The target was an acylphosphatase from the Parcubacteria group, a member of a family of small enzymes that hydrolyse acyl phosphates. The sequence used may be one domain of a longer protein.

Target sequence: MRASILISGKVQGVFFRVSGLSLAQRFGLKCITKNKSDGTVQFIVGGEGINIEKFISWCNGGPPLAKVINVEVTWLNSLPKTDRSQAEK

The starting binder was a nanobody of 119 residues, numbered here sequentially along the chain rather than by an antibody scheme.

Starting design: QVQLVESGGGLVQAGGTLKLSCAASGSLSRDSYLAWYRQAPGKQRELVASIDGDGDTDYADSVKGRFTISKDNAENTLYLRMNSLKPEDTAVYYCKAFDVRDFYVNEYWGQGTQVTVSS

Structure prediction before any mutation:
Amino acid sequence: MRASILISGKVQGVFFRVSGLSLAQRFGLKCITKNKSDGTVQFIVGGEGINIEKFISWCNGGPPLAKVINVEVTWLNSLPKTDRSQAEK
Amino acid sequence: QVQLVESGGGLVQAGGTLKLSCAASGSLSRDSYLAWYRQAPGKQRELVASIDGDGDTDYADSVKGRFTISKDNAENTLYLRMNSLKPEDTAVYYCKAFDVRDFYVNEYWGQGTQVTVSS
Repeated sequence: MRASILISGKVQGVFFRVSGLSLAQRFGLKCITKNKSDGTVQFIVGGEGINIEKFISWCNGGPPLAKVINVEVTWLNSLPKTDRSQAEK
Repeated sequence: QVQLVESGGGLVQAGGTLKLSCAASGSLSRDSYLAWYRQAPGKQRELVASIDGDGDTDYADSVKGRFTISKDNAENTLYLRMNSLKPEDTAVYYCKAFDVRDFYVNEYWGQGTQVTVSS
């Protein structure tokens, strides 16, 4: 399974991305992440659905310095076909 | 495999400056995230600063304005310049790499370097 997760609030500059990478690794999830120019943080995660749901649950609070206002989840039916590290500019 | 080796720690008076280095002995992807952590006696290891492949940085509130993370891709080296050091900054400092390849995340830790700030 695969999900695209957009997180808004006070979420950039607060270790969201590195905290998410560490958590994804512990959950055995594939993961890419990016700060977006609109101030949001994006994760694209792939793996077992139960572990993706745990990851999304963490996104609602984020790391200690974050103030999460919204988490938008889009479930995808497949992993990225190619180098999706540039999927968000 | 990537190995990380920290150096530059030591004893310094409060208000002083230190520059930590972390040399990587393997190839990291251009999209790798690099970070400094620290662990004070009796406390949990905590994030201090991070830098991504594009040079975008995050800092702990306790070090903002005093510490600067940077990297030299040609030398494969991560730095932490620490100004205006306080006794509360006393800790073992660790560097960490999040090597992201084909969406897989591999983590590598250094063995740490001691920083001691005296009054």

In the predicted complex, all three binding loops of the nanobody met the target. In CDR1, binder Tyr33 packed against target Arg17, Val18, Leu21 and Thr33 and hydrogen-bonded to the backbone of Thr33. In CDR2, Ser50 lay against target Phe15 and Val18, while Asp52 and Asp58 both formed salt bridges with target Arg17; Asp58 also hydrogen-bonded to the backbone of Phe15. CDR3 supplied the broadest contact. Its Phe98 packed on target Val18, Leu21 and Ser22, Phe103 on Lys30 and Ile32, and Val105 on Leu21 and Gln25, with a backbone pairing between Phe103 and target Cys31. Tyr104 engaged Lys30, and Glu107 reached Ser22 and Gln25. Two framework residues, Leu47 and Asp61, touched Phe15 with Val18 and Leu65, respectively.

Structures and outcomes alike were computed, not measured: each effect was read from a structure prediction model's score of the interface, and no experiment has confirmed any of them.

### Trial 1: Ser32 to Val

The first substitution was Ser32 to Val, in CDR1 of the binder. For this variant, predicted affinity for the target rose relative to the starting design. Neither the serine nor the valine made a steady contact with the target, so the contacts do not explain the gain. Val32 was carried forward, and this variant became the running best.

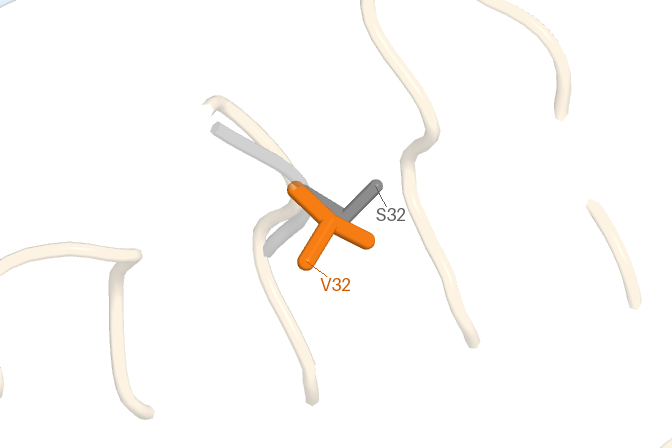
Close-up of Ser32 to Val, with the old side chain in gray and the new one in orange; no target residue, which would be blue, lies close enough to be drawn. These views use one predicted model apiece and draw its polar contacts as dashes; the text follows the consensus of the predictions, so the two can differ.

### Trial 2: Asp52 to Thr and Asp58 to Thr

Two CDR2 substitutions were made together, Asp52 to Thr and Asp58 to Thr. The predicted binding affinity of the double variant declined sharply. In the running best, both aspartates formed salt bridges with target Arg17, and Asp58 also packed on Gly13 and Phe15 and hydrogen-bonded to the backbone of Phe15. With both replaced, the model could not place the binder reliably. A likely reason is that threonine carries no charge to pair with the arginine, although this trial could not separate the two positions. Both aspartates were kept.

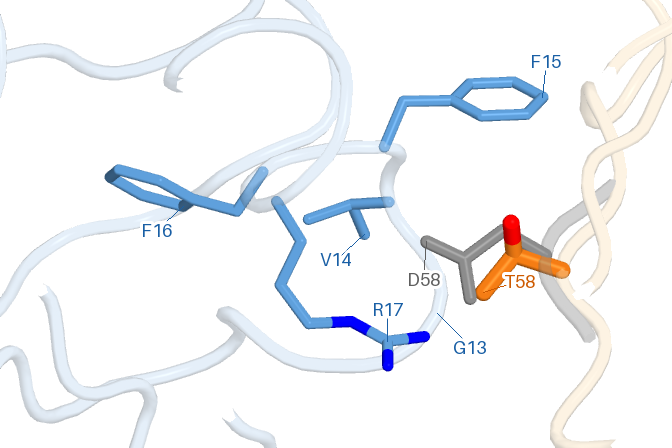
Close-up of Asp58 to Thr, with the variant laid onto the earlier design's pose, near target Gly13, Phe15 and Arg17.

### Trial 3: Gly53 to Ser, Phe98 to Tyr and Val100 to Ile

This trial combined Gly53 to Ser in CDR2 with Phe98 to Tyr and Val100 to Ile in CDR3. Taken together, the predictions suggested that the triple variant may well bind the target more tightly than the running best. Residue 53 had no steady contact before or after. Tyr98 kept the packing on target Val18 and Leu21 but not that on Ser22. Ile100 packed on Leu21, where Val100 had only grazed it, perhaps because isoleucine is the larger side chain. Elsewhere, Lys96 and Glu107 gained hydrogen bonds to Ser22, and Tyr104 gained packing on Leu29. The gain belongs to the set, since no single change was isolated. All three substitutions were carried forward.

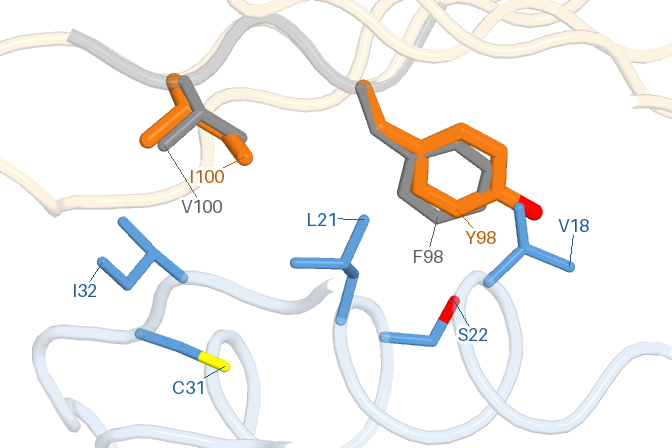
Close-up of Phe98 to Tyr and Val100 to Ile, facing target Val18, Leu21, Ser22 and Ile32.

### Trial 4: Asp58 to Thr

Asp58 to Thr was then tried alone. The predicted affinity class for this variant was strongly compromised. Thr58 still packed on target Gly13 and Phe15, but the hydrogen bond to the backbone of Phe15 and the salt bridge with Arg17 were both gone. New contacts between Tyr98 and target Ser22 did not compensate, while Tyr104 lost Leu29 and Glu107 lost its hydrogen bond to Ser22. The likeliest explanation is the missing negative charge, since the packing at this position survived. Asp58 was retained.

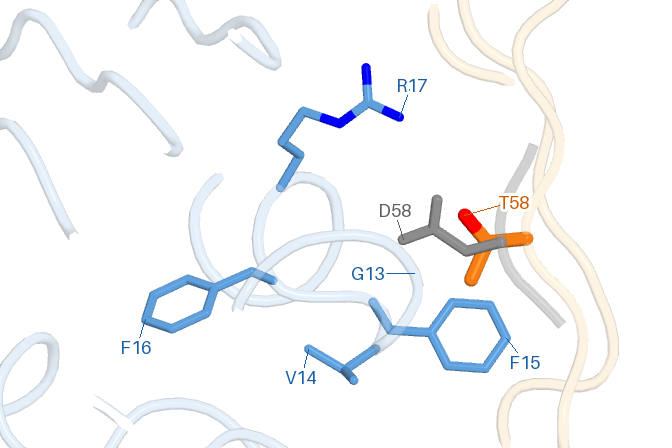
Close-up of Asp58 to Thr in its own predicted pose, beside target Gly13, Phe15 and Arg17.

### Trial 5: Tyr98 to Ala and Phe103 to Gln

Two CDR3 substitutions were paired, Tyr98 to Ala and Phe103 to Gln. For the double variant, predicted affinity for the target fell far below that of the running best. Tyr98 had packed on target Val18 and Leu21, whereas Ala98 reached nothing steadily, as might be expected of so small a side chain. Gln103 kept the packing on Lys30 and Ile32 and the backbone pairing with Cys31, losing only Ala87. The salt bridge from Asp58 to Arg17 also disappeared, as did Tyr33's packing on Val18. The pair could not be divided into separate effects, and neither change was kept.

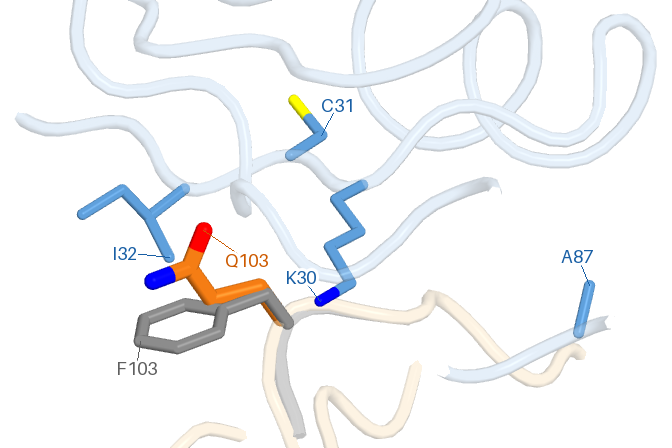
Close-up of Phe103 to Gln, near target Lys30, Cys31, Ile32 and Ala87.

### Trial 6: Tyr33 to His and Val105 to Ile

Here Tyr33 to His in CDR1 was combined with Val105 to Ile in CDR3. The predicted binding affinity of the pair improved. His33 gave up some of the tyrosine's contacts, keeping target Arg17 and Leu21 but losing Val18, Thr33 and the hydrogen bond to the backbone of Thr33. Ile105 gained contacts, adding Ala24 and Cys31 to Leu21 and Gln25, together with a hydrogen bond from its own backbone to Gln25. Asp58 now also hydrogen-bonded to the backbone of Gly13, and Tyr98 to Ser22. The larger isoleucine may have helped by covering more of the surface, but the trial did not isolate it. Both substitutions were carried forward.

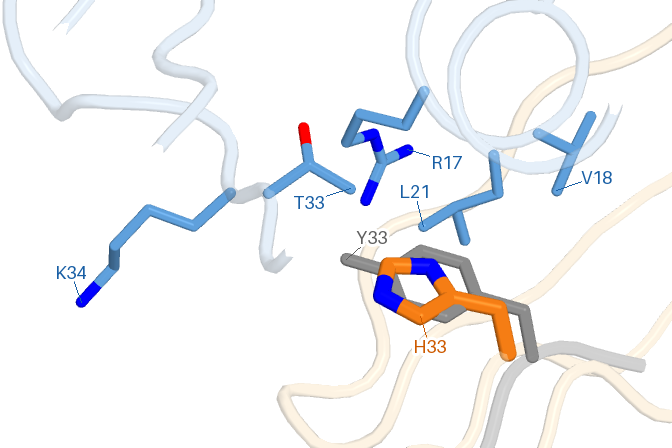
Close-up of Tyr33 to His, near target Arg17, Val18, Leu21 and Thr33.

### Trial 7: Asp56 to Asn, Tyr98 to Glu and Ile100 to Val

This variant carried Asp56 to Asn in CDR2 with Tyr98 to Glu and Ile100 to Val in CDR3. Taken together, the predictions suggested that it may well bind the target much less tightly than the running best. Asp56 had only skimmed target Arg17 and Asn35. Tyr98 had packed on Val18, Leu21 and Ser22 and hydrogen-bonded to Ser22, and Ile100 had packed on Leu21 and Ile32. None of the replacements could be assigned a trustworthy position. A charged glutamate probably suits the greasy patch of Val18 and Leu21 poorly, but the blame cannot be apportioned among three changes. The running best stood.

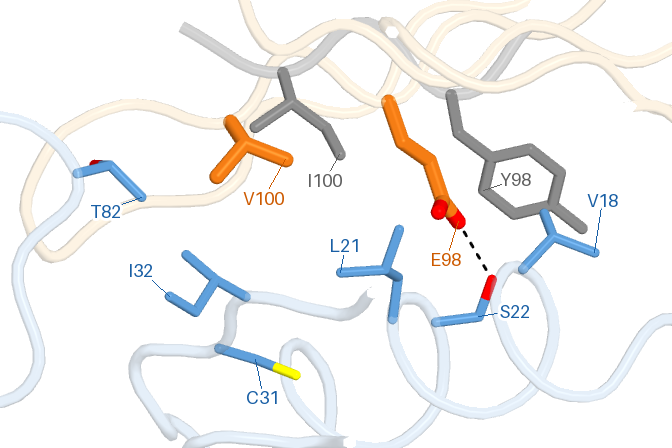
Close-up of Tyr98 to Glu and Ile100 to Val, near target Val18, Leu21, Ser22 and Ile32.

### Trial 8: Ser50 to Phe, Tyr59 to Phe and Glu107 to Asp

Ser50 to Phe and Tyr59 to Phe, both in CDR2, were joined by Glu107 to Asp in CDR3. The predicted affinity class of the triple variant was compromised, plainly though not drastically. Phe50 kept the serine's contacts with target Phe15 and Val18 and added Arg17. Phe59 grazed Gly13 and Phe15 as Tyr59 had, and Asp107 still packed on Gln25. Asp56 even gained a salt bridge with Arg17. Against this, His33 lost Arg17, and Ile100 lost both Leu21 and Ile32. The bulk of Phe50 may have disturbed its neighbours, though that remains a guess among three changes. None was kept.

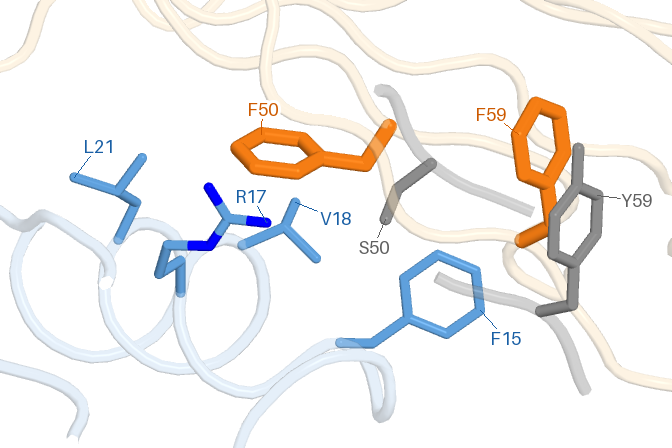
Close-up of Ser50 to Phe and Tyr59 to Phe, near target Phe15, Arg17, Val18 and Leu21.

### Trial 9: Asp58 to Met

Asp58 in CDR2 was replaced by Met. For this variant, predicted affinity for the target fell far below the running best. Asp58 had hydrogen-bonded to the backbone of target Gly13 and Phe15, packed on both residues and paired with Arg17. With Met58, no dependable arrangement of the complex emerged. Like threonine, methionine has no charge to offer Arg17, which is the probable reason for the loss. Asp58 stayed.

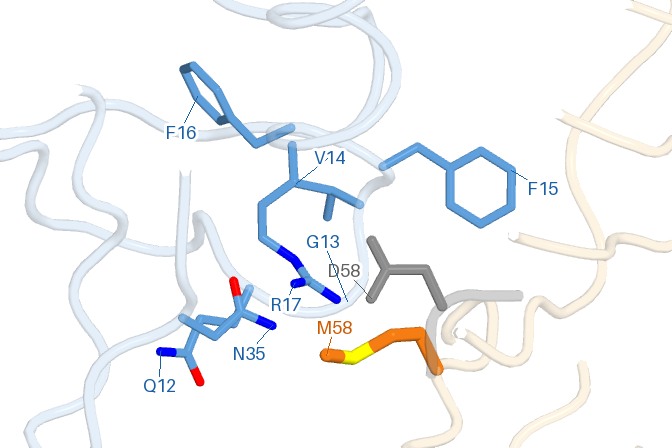
Close-up of Asp58 to Met, near target Gly13, Phe15 and Arg17.

### Trial 10: Ser50 to Leu

Ser50 in CDR2 was changed to Leu, with nothing else altered. The predicted binding affinity declined severely. Ser50 had packed on target Phe15 and Val18; Leu50 packed on Arg17 instead, and the binder as a whole adopted a different pose. Leucine is considerably larger than serine, and this site probably had too little room for it in the original arrangement. Ser50 was retained.

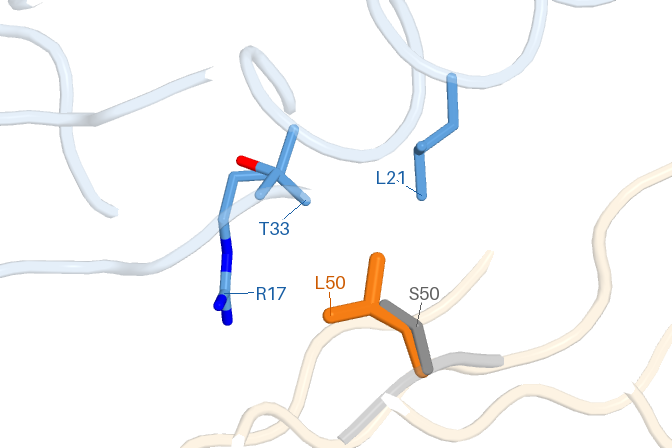
Close-up of Ser50 to Leu, with the old binder laid onto the new pose, near target Arg17, Leu21 and Thr33.

### Trial 11: Tyr59 to Gln, Phe103 to Thr and Tyr104 to Arg

Tyr59 to Gln in CDR2 was tested with Phe103 to Thr and Tyr104 to Arg in CDR3. Taken together, the predictions suggested that the variant may well bind the target far less tightly than the running best. Tyr59 had made only marginal contact with target Gly13 and Phe15. Phe103 had packed on Lys30, Ile32 and Ile44 and paired through its backbone with Cys31, and Tyr104 had packed on and hydrogen-bonded to Lys30. The model offered no reliable placement for the replacements. Arg104 would bring a positive charge towards Lys30, a plausible source of repulsion, but the three effects remained entangled. The running best was unchanged.

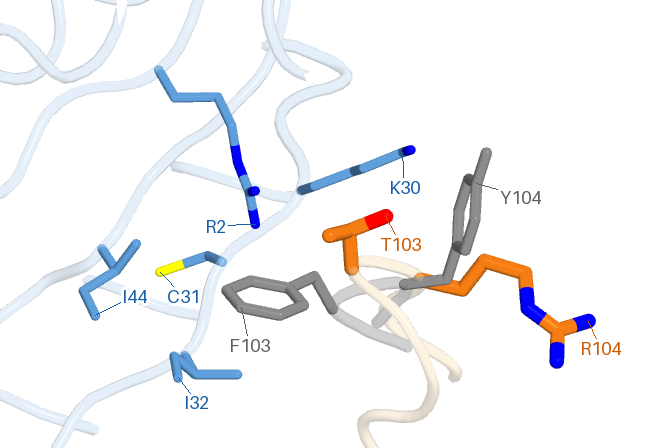
Close-up of Phe103 to Thr and Tyr104 to Arg, with the variant laid onto the earlier design's pose, near target Lys30, Cys31, Ile32 and Ile44.

### Trial 12: Asp52 to Trp

Asp52 in CDR2 was replaced by Trp. The predicted affinity class was strongly compromised. In the running best, Asp52 contributed one contact, its salt bridge with target Arg17. Once tryptophan took its place, the predicted complex lost its definition. Tryptophan is both uncharged and much larger, and the loss of charge probably mattered, although size may have contributed. Asp52 was kept.

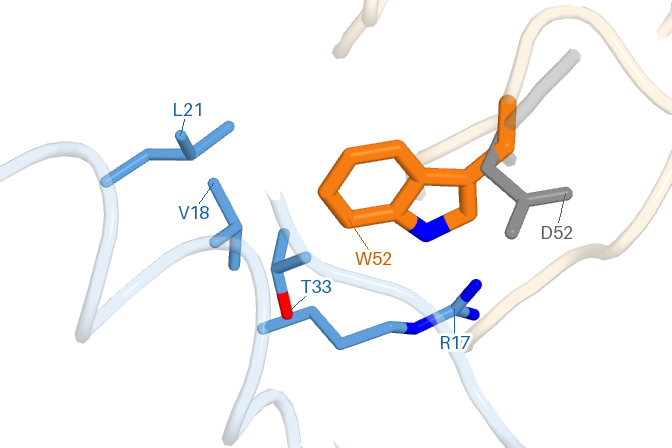
Close-up of Asp52 to Trp, near target Arg17, Val18, Leu21 and Thr33.

### Trial 13: His33 to Thr, Thr57 to Tyr and Ile105 to Gln

One substitution was made in each loop: His33 to Thr in CDR1, Thr57 to Tyr in CDR2 and Ile105 to Gln in CDR3. For the triple variant, predicted affinity for the target fell far below that of the running best. Thr33 retained target Leu21 but lost Arg17, and residue 57 remained peripheral. Ile105 had packed on Leu21, Ala24, Gln25 and Cys31, whereas Gln105 scarcely met Gln25. The binder shifted, and the backbone pairing of Phe103 with Cys31 was lost. Polar glutamine is probably a poor substitute for isoleucine in this largely nonpolar contact, but its share of the loss is unknown. No change was carried forward.

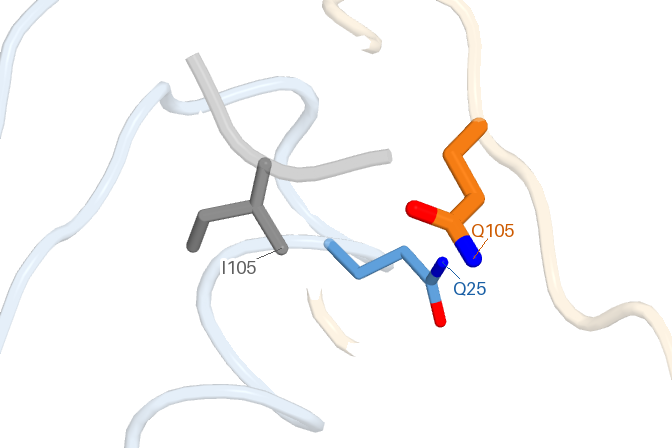
Close-up of Ile105 to Gln, with the old binder laid onto the new pose, near target Gln25.

### Trial 14: Phe103 to Gln

Phe103 to Gln, seen earlier in a pair, was now made alone. The predicted binding affinity declined severely. Phe103 had packed on target Lys30, Ile32 and Ile44 and paired through its backbone with Cys31; with Gln103, the model no longer gave a trustworthy pose. The likely reason is the loss of a large aromatic, nonpolar side chain against the two isoleucines. Phe103 was retained.

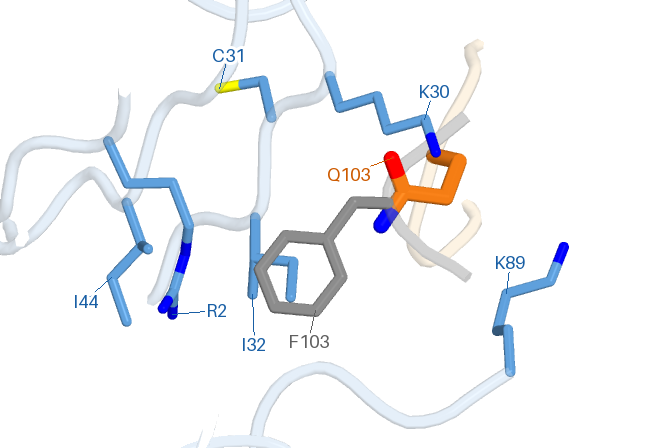
Close-up of Phe103 to Gln, near target Lys30, Cys31, Ile32 and Ile44.

### Trial 15: Ser50 to Gly and Tyr98 to Ile

Ser50 to Gly in CDR2 was paired with Tyr98 to Ile in CDR3. Taken together, the predictions suggested that the double variant may well bind the target less tightly than the running best, by a plain margin. Gly50 lost target Val18 and barely met Phe15, as a residue without a side chain might. Ile98 still packed on Val18 and Leu21 but lost both packing and a hydrogen bond at Ser22. New hydrogen bonds to Ser22 from Lys96 and Glu107 did not restore the score. The two losses could not be weighed separately, and the running best stood.

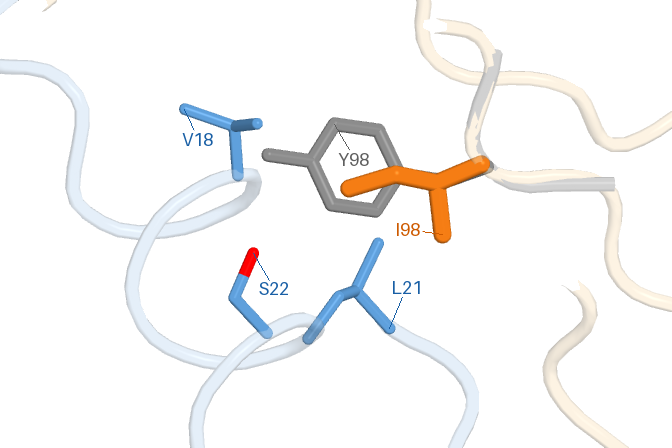
Close-up of Tyr98 to Ile, near target Val18, Leu21 and Ser22.

### Trial 16: Ile100 to Leu

Ile100 in CDR3 was changed to Leu. The predicted affinity class was essentially unaltered. Both side chains packed on target Leu21 and Ile32, and the two are nonpolar and of the same size, which probably accounts for the even result. With no gain to justify a change, Ile100 remained in the running best.

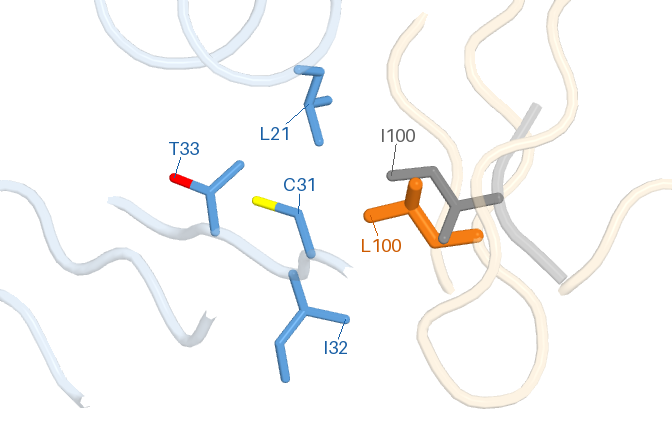
Close-up of Ile100 to Leu, near target Leu21, Cys31, Ile32 and Thr33.

### Trial 17: Asp58 to Tyr and Tyr59 to Leu

Two neighbouring CDR2 residues were changed, Asp58 to Tyr and Tyr59 to Leu. For the pair, predicted affinity for the target fell far below that of the running best. The variant forfeited a confident pose, and with it Asp58's salt bridge to target Arg17 and its hydrogen bonds to the backbone of Gly13 and Phe15. Tyr59 had been only a marginal contact. The loss of the acidic group again seems the likelier cause, though Leu59 was not tested alone. Neither change was kept.

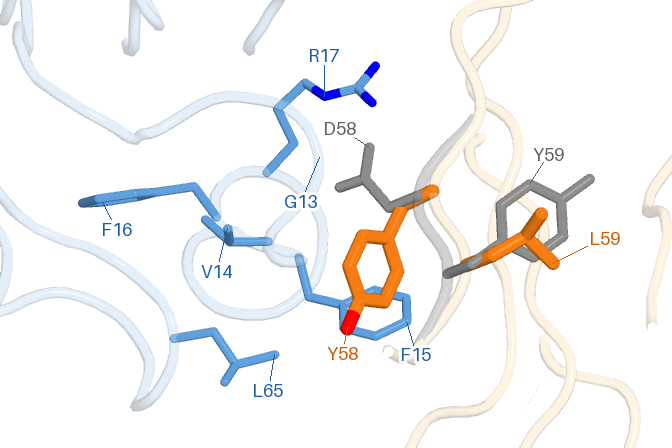
Close-up of Asp58 to Tyr and Tyr59 to Leu, with the variant laid onto the earlier design's pose, near target Gly13, Phe15, Arg17 and Leu65.

### Trial 18: Tyr104 to His

Tyr104 in CDR3 was replaced by His. The predicted binding affinity held steady. Tyr104 had packed on target Lys30 and hydrogen-bonded to it; His104 kept the packing without the hydrogen bond. That bond therefore seems to have added little to the predicted affinity. The running best kept Tyr104.

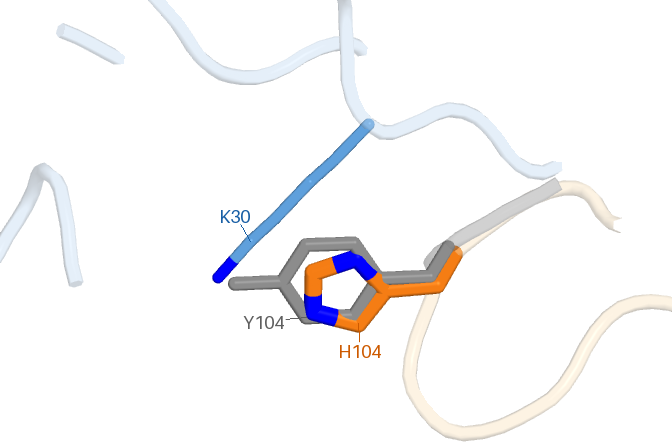
Close-up of Tyr104 to His, beside target Lys30.

### Trial 19: His33 to Trp, Thr57 to Tyr and Ile100 to Met

His33 to Trp in CDR1, Thr57 to Tyr in CDR2 and Ile100 to Met in CDR3 were made together. Taken together, the predictions suggested that the variant may well bind the target much less tightly than the running best. Trp33 gained contacts, reaching target Val18 and Thr33 as well as Arg17 and Leu21. Met100, however, kept Leu21 but lost Ile32, and Tyr57 touched nothing steadily. The binder shifted, costing Asp58 its hydrogen bond to the backbone of Gly13, Phe103 its packing on Ile44 and Ile105 its packing on Ala24. The bulk of tryptophan may have forced the shift, but the trial did not isolate it. None of the three was carried forward.

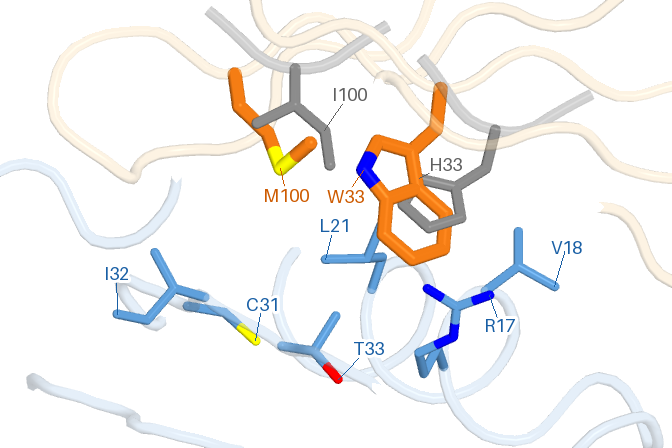
Close-up of His33 to Trp and Ile100 to Met, near target Arg17, Val18, Leu21, Ile32 and Thr33.

### The resulting design

The overall best was the design reached in Trial 6, carrying Val32, His33, Ser53, Tyr98, Ile100 and Ile105. Its predicted affinity was far better than that of the starting design, and its interface was modelled with confidence.

Final design: QVQLVESGGGLVQAGGTLKLSCAASGSLSRDVHLAWYRQAPGKQRELVASIDSDGDTDYADSVKGRFTISKDNAENTLYLRMNSLKPEDTAVYYCKAYDIRDFYINEYWGQGTQVTVSS

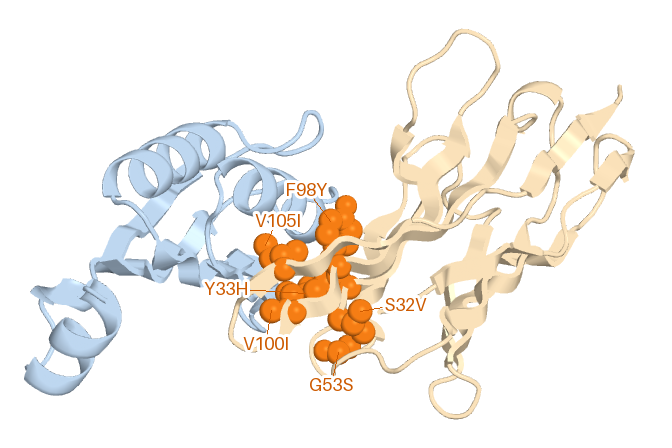
The whole final complex, with the target in pale blue, the binder in pale orange and the side chains that differ from the starting design as orange spheres.

### What this target wants from a binder

The predictions favor, above all, acidic side chains in CDR2 facing target Arg17. Asp58 was the most thoroughly tested: Thr and Met each failed alone, and Tyr failed alongside a second change. Asp52 also appears necessary, since Trp alone was heavily penalised. At position 50, a small serine against Phe15 and Val18 is favored; Leu alone was severely unfavorable, while Phe and Gly lost ground only in combinations.

In CDR3, the predictions favor a large aromatic residue at position 103, against Lys30, Ile32 and Ile44, and polar Gln is best avoided there. Position 100 suits a branched nonpolar residue, with Ile and Leu equivalent. Tyr at 98 and Ile at 105 belong to the best design, and their polar or smaller replacements appeared only in losing combinations, so these preferences are less certain. Position 104 is more permissive, accepting Tyr or His beside Lys30. His33 is likewise supported only by combined changes, and the benefit of Val32 remains unexplained by contacts.

The general pattern is a nonpolar CDR3 surface set against Leu21 and the Ile32 strand, anchored by negative charge at Arg17. What the predictions most clearly disfavor is removing that charge, crowding position 50 with Leu, or replacing the aromatic ring at 103 with Gln.